The target is an HTH deoR-type domain-containing protein.

Target sequence: MGVLKIESDSLKHLTSLIEKLVSQKDERRIGRAEFAHLLNIEPETLDRKIRDGLITRPFKDGRKSYWFSSYVQTIVKDTTNSANIATE

Starting nanobody, numbered sequentially along the chain: QVQLVESGGGVVQAGGSLRLSCAASGSTSSITTMAWYRQAPGNVRRLVAAIITRNGITNYEDSVRGRFTISRDNAENTVSLQMNSLKPEDTAIYYCNVAINRRGSDYSDESWGQGTQVTVSS

This is the structural model for those sequences.
């Protein structure tokens, strides 16, 4: 069985994308509606979670509120773990 | 009703470290989140780091992640900000903030400290 050769513009493109991701900090700003969607809740429920101290207050860009994607991932992960623990 | 007292500010060379501390007193049982904000000259006050009192989850502004560490002493309602690898752009007045869950209040129900100056010289 010989080794398959893969040479294409697609491979060069993928390599370039990987290099871009590695060379830059990969934080994205996540707004209220998107954060609520990722938690599978209504935005008003997200607001309540912020008021109740389950989610920190957002960073601001003018009147727009956002959280950094690393924080959002932590909250999504924690919510999933807490739900699993509660069912047991 | 909640009083906040900051300490630990000062002048430091770039690359240096400072530790800010904020002690909360008064009706502290209603505090849900403790945070540090900063305000550079001519700019609005911006969130730097926050910690949720219930479970200790932290949140950091992108430019300070990896350099600053927020921590809380549960017994004393004290929040600290360890600031390492300081840069001239970290120069600002740093404010302690707490979020308070009270009846009849909006999301802006909070208390602020007086601020402590941090100056990083190059």

All structures and binding effects described here were computed, and none should be taken as an experimental measurement.

Trial 1 combined T33E in the binder's CDR1 with R102E in CDR3, and the pair was predicted to strengthen binding. Thr33 had only grazed the target's Gly53 and Thr56. Glu33 lay against Thr56 and Arg57, forming a salt bridge with that arginine and a hydrogen bond to its backbone. The binder's Asn97 and Ala99 also engaged Arg57, while its Arg46 lost a hydrogen bond to the backbone of target Lys60. Position 102 made no lasting contact in either form, so Glu33 was the likelier contributor, although neither mutation was tested alone. The double mutant became the current lead.

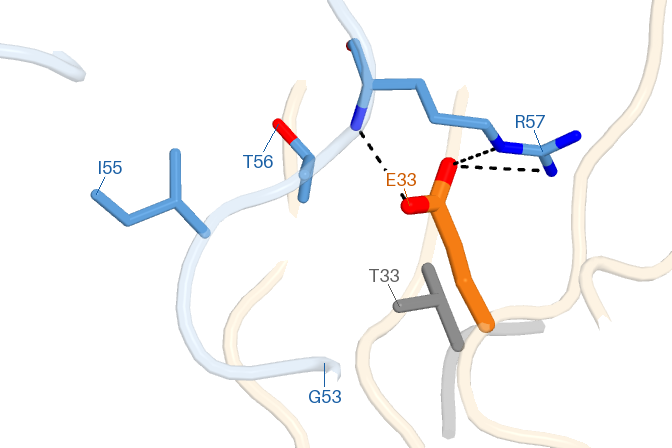
T33E beside target Gly53, Ile55, Thr56 and Arg57, with the old side chain gray, the new one orange and target residues blue. Each close-up shows one of several predicted models, with close polar atoms joined by dashes; the text follows the consensus of the predictions, so the two can differ.

Trial 2 made S30A and E33T, both in CDR1, and the modelled interaction got weaker. Position 30 stayed clear of the target. Restoring threonine removed the salt bridge and backbone hydrogen bond to target Arg57, and the binder's Asn97 and Ala99 let go of it too. This suggested that Glu33 helped hold the arginine where other binder residues could reach it. The current lead was kept.

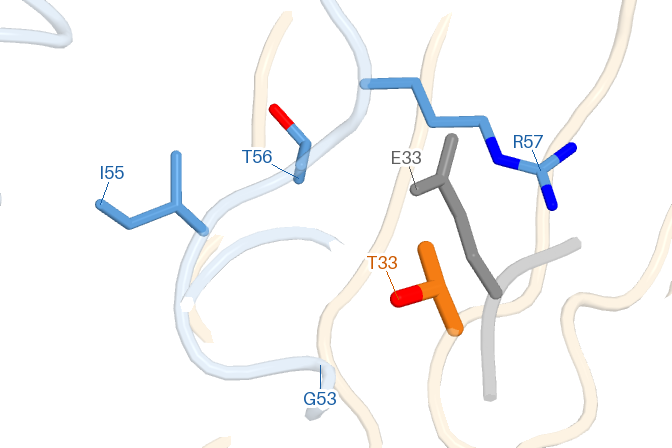
E33T with target Gly53, Ile55, Thr56 and Arg57.

Trial 3 introduced A99S in CDR3, which was computed to be unfavorable. Alanine had rested against target Arg57, whereas serine hydrogen-bonded to it, as did the binder's Tyr37. Meanwhile, the salt bridge from binder Glu110 to Arg57 disappeared, along with two packing contacts elsewhere. The new hydrogen bonds apparently did not repay the disturbance, and alanine stayed.

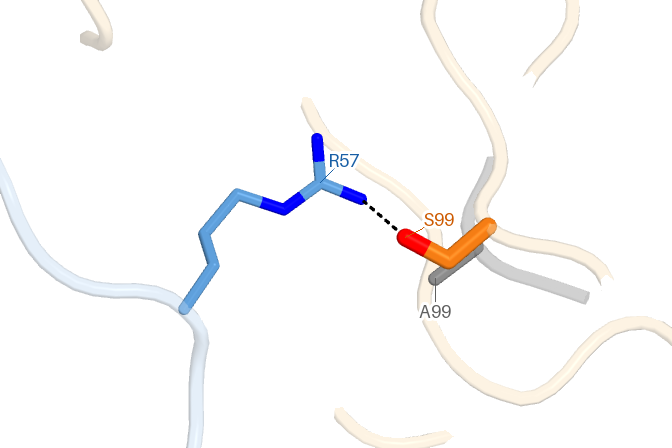
A99S next to target Arg57.

Trial 4 paired A99Q with S108Y in CDR3 and was predicted to weaken binding. Gln99 still touched target Arg57 and added a hydrogen bond to the backbone of Ile50. At binder position 108, serine had lain against target Arg51, but tyrosine leaned on Arg57. Two larger side chains may have crowded that arginine, though the contacts did not show which was responsible. Both were dropped.

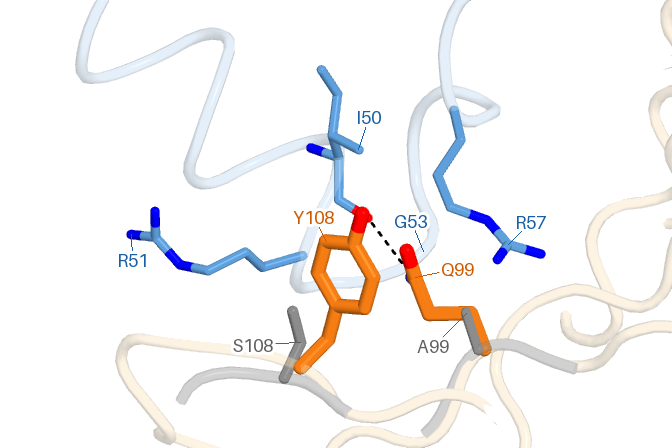
A99Q and S108Y among target Ile50, Arg51, Gly53 and Arg57.

Trial 5, Y107K in CDR3, left predicted binding essentially unchanged. Tyrosine and lysine each just brushed target Arg51, and a new hydrogen bond between that residue and the backbone of binder Asp106 brought no evident benefit. Position 107 seemed too peripheral for its chemistry to matter much, and the current lead stood.

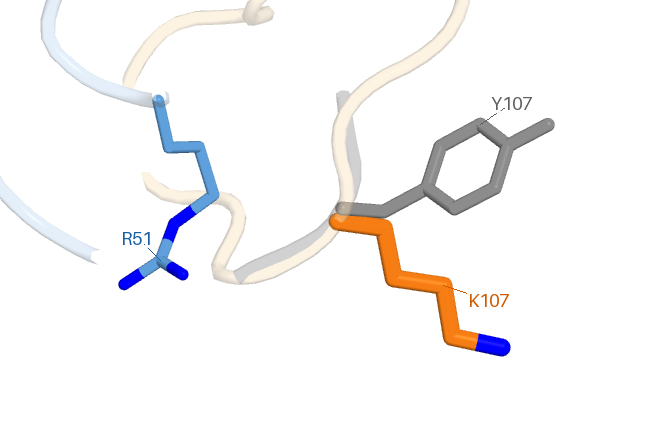
Y107K near target Arg51.

In trial 6, the neighboring mutation S108R was computed to be neutral. Serine's contact with target Arg51 vanished, and the arginine found no stable partner. That contact therefore appeared dispensable, but the mutation offered nothing to carry forward.

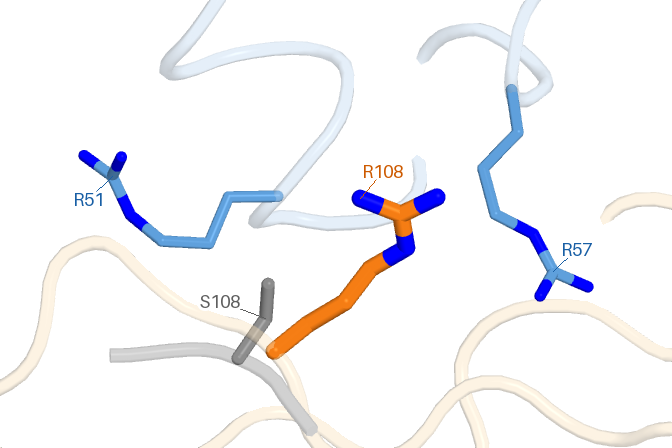
S108R with target Arg51 and Arg57.

Trial 7 tested E33W, and the modelled interaction became much weaker. The variant could not be placed on the target with confidence, so its contacts were unknown. Tryptophan could not supply glutamate's salt bridge to target Arg57, and its large ring may also have been hard to accommodate. Glu33 was retained.

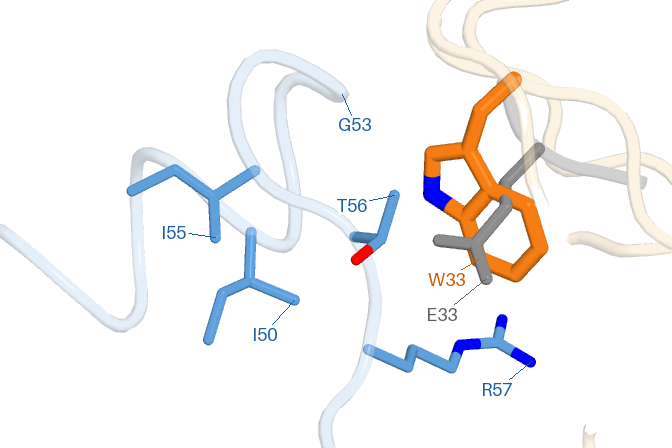
E33W with target Ile50, Gly53, Ile55, Thr56 and Arg57.

Trial 8 made N59T in CDR2, a mutation predicted to strengthen binding. Asparagine had hydrogen-bonded to target Thr56 while sitting against Thr56, Phe59 and Tyr71. Threonine kept all three neighbors but gave up the hydrogen bond, and binder Ala50 lost touch with Thr56. The contacts alone did not explain the gain. Plausibly, a compact side chain with a methyl group suited this partly aromatic patch better than an amide, which is costly to strip of water. This design became the current lead.

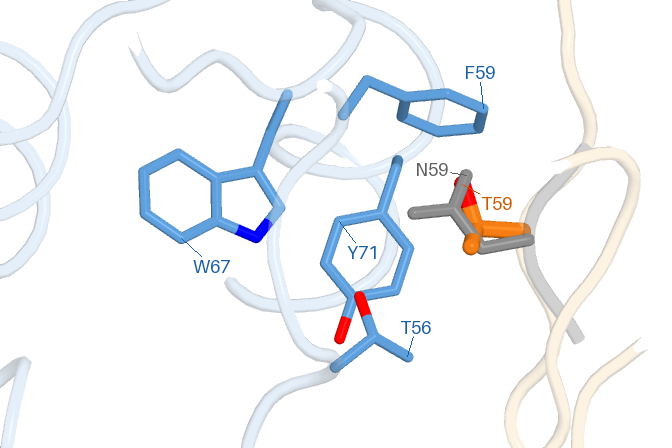
N59T among target Thr56, Phe59, Trp67 and Tyr71.

Trial 9 combined R54M in CDR2 with A99W in CDR3, and predicted binding weakened sharply. In the current lead, binder Arg54 lay against target Leu54 and binder Ala99 against target Arg57, but the variant gave no reliable binding geometry. Excess bulk at position 99 would fit the earlier glutamine result, although the methionine could not be cleared of blame. Neither was adopted.

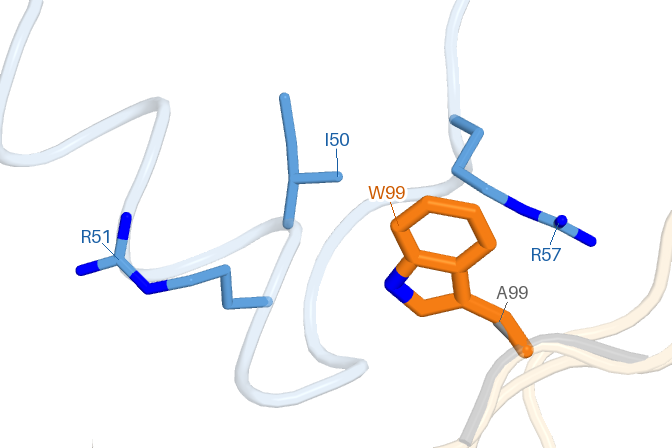
A99W, laid onto the earlier design's pose, with target Ile50, Arg51 and Arg57.

Trial 10 tried A99D alone, which was computed to be strongly unfavorable. An acid beside target Arg57 might look attractive, yet no dependable complex emerged. Binder Glu33 and Glu110 already paired with that arginine, so a third carboxylate may have been repelled or buried without a partner. Every replacement of Ala99 had been larger and more polar, suggesting that the site preferred a plain methyl group. Alanine stayed.

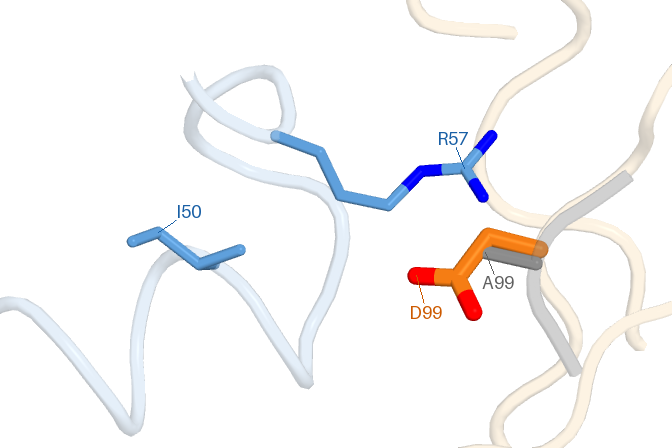
A99D with target Ile50 and Arg57.

Trial 11 brought together I52M and T59N in CDR2, and the modelled interaction got far weaker. Met52 kept isoleucine's contacts with target Gly53, Ile55 and Thr56 and added Leu54, while Asn59 recovered its hydrogen bond to Thr56. The contacts thus gave no account of the loss. Undoing N59T presumably cost something, and the size of the drop hinted that flexible methionine also fitted poorly. The current lead was unchanged.

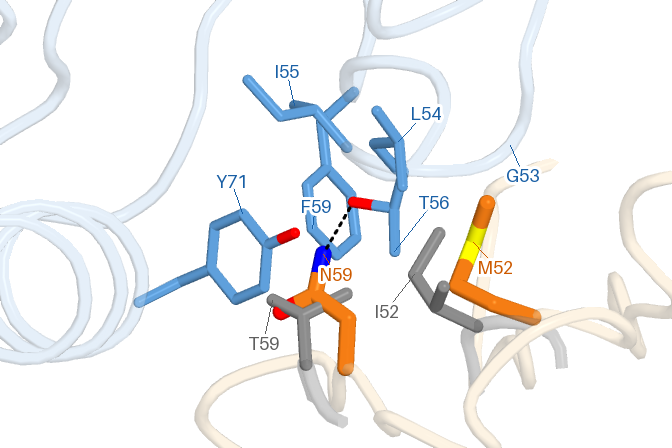
I52M and T59N with target Gly53, Leu54, Ile55, Thr56, Phe59 and Tyr71.

For trial 12, D106H in CDR3, predicted binding held about level. The backbone of Asp106 had hydrogen-bonded to target Arg51, whereas histidine made no persistent contact. This part of the loop again seemed to contribute little, and the mutation was set aside.

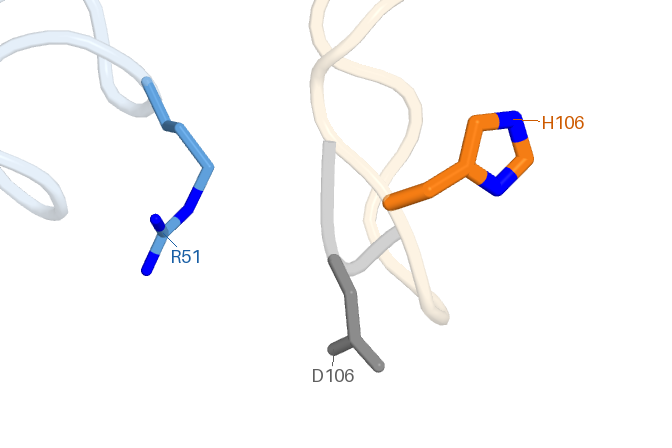
D106H near target Arg51.

Trial 13 placed N97Y in CDR3 and was predicted to weaken binding greatly. Asn97 had hydrogen-bonded to target Arg57, and with tyrosine the complex could no longer be modelled confidently. The ring probably lacked room where the small amide had fitted, so asparagine remained.

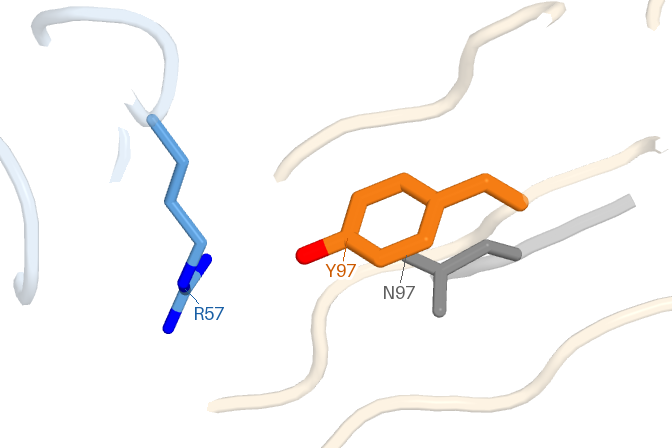
N97Y beside target Arg57.

Trial 14 joined E33I in CDR1 with I52L in CDR2, a combination computed to be highly unfavorable. No trustworthy pose was found. Isoleucine at position 33 could not replace glutamate's polar bonds to target Arg57, consistent with the threonine and tryptophan variants. The effect of leucine, at a position that had touched target Gly53, Ile55 and Thr56, could not be separated out. The pair was discarded.

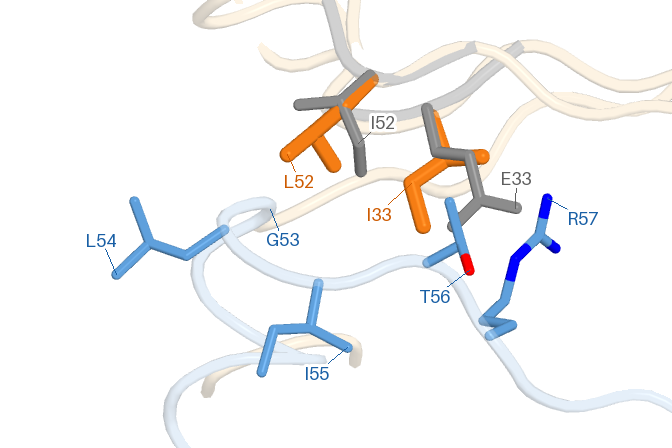
E33I and I52L, laid onto the earlier design's pose, with target Gly53, Leu54, Ile55, Thr56 and Arg57.

Trial 15, Y107I, made no appreciable difference to the modelled interaction. Tyrosine's faint contact with target Arg51 was lost, and binder Ser108 settled against that residue instead. Aromatic, basic and aliphatic side chains had now performed alike at position 107, and the current lead stood.

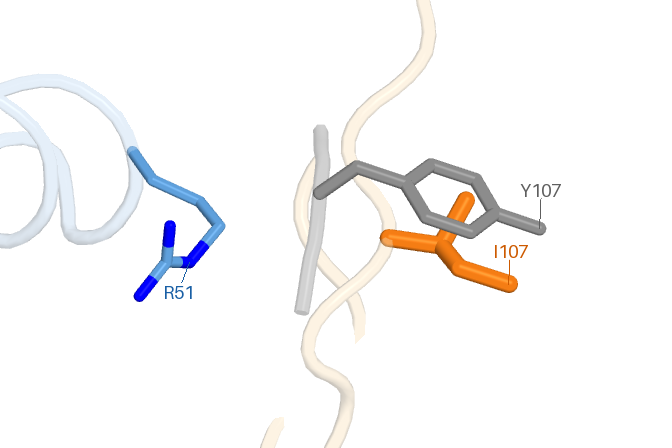
Y107I near target Arg51.

Trial 16 made A35L at the edge of CDR1 and T58L in CDR2, and predicted binding became much weaker. Ala35 had barely reached target Arg57, and Thr58 had only skimmed target Tyr71. Neither leucine held a contact, and the nanobody took up a different pose. Added bulk at one or both sites may have prevented the original fit, showing how a lightly contacting position can still matter. Both mutations were dropped.

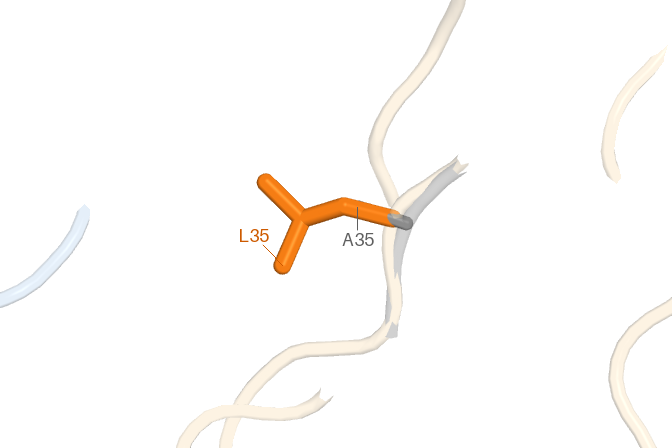
A35L, with the old binder laid onto the new pose and no target residue close enough to draw.

Trial 17 tested I52L by itself, and the modelled interaction got stronger. Leucine kept the contacts with target Gly53, Ile55 and Thr56 and added Leu54, while binder Asn101 lost a hydrogen bond to the backbone of target Arg51. Methionine had reached the same four residues, so leucine's branched shape probably mattered more than the extra contact. The result also pointed to E33I as the damaging mutation in trial 14. This variant became the current lead.

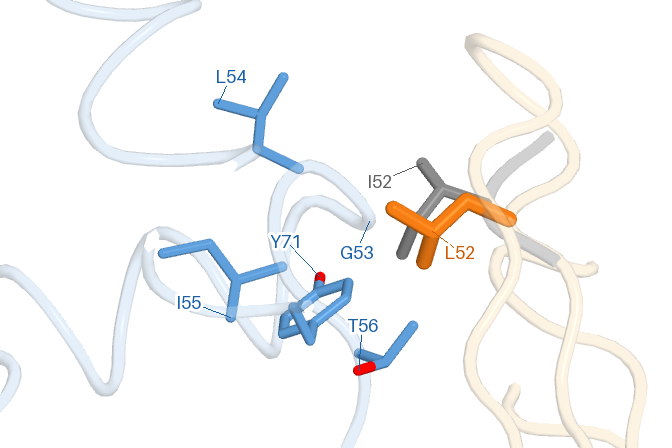
I52L with target Gly53, Leu54, Ile55, Thr56 and Tyr71.

That design was the best overall. It carried T33E, I52L, N59T and R102E, had a confidently modelled interface, and was predicted to bind far more strongly than the starting nanobody.

Final sequence: QVQLVESGGGVVQAGGSLRLSCAASGSTSSITEMAWYRQAPGNVRRLVAAILTRNGITTYEDSVRGRFTISRDNAENTVSLQMNSLKPEDTAIYYCNVAINERGSDYSDESWGQGTQVTVSS

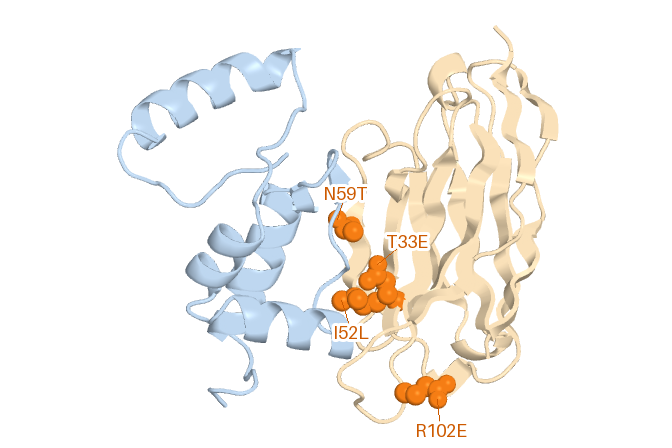
The whole final complex, with the target pale blue, the binder pale orange and side chains that differ from the start as orange spheres.

The predictions favored a binder built around the target's Arg57, with glutamate at binder position 33, a small hydrogen-bonding asparagine at 97 and alanine at 99, supported by a salt bridge from Glu110. Beside this cluster, they favored leucine at binder position 52 against the target loop from Gly53 to Thr56, and threonine at 59 against target Thr56, Phe59 and Tyr71. Binder Leu47 and Glu61 also met target Phe59, and binder Arg65 paired with target Glu27, but these were never varied. Binder positions 106 to 108 tolerated single substitutions without gain. The changes to avoid were removing the acid at 33, adding bulk or polarity at 99, putting tyrosine at 97, and enlarging 35 and 58 together. Throughout, a close fit appeared to count for more than an extra hydrogen bond.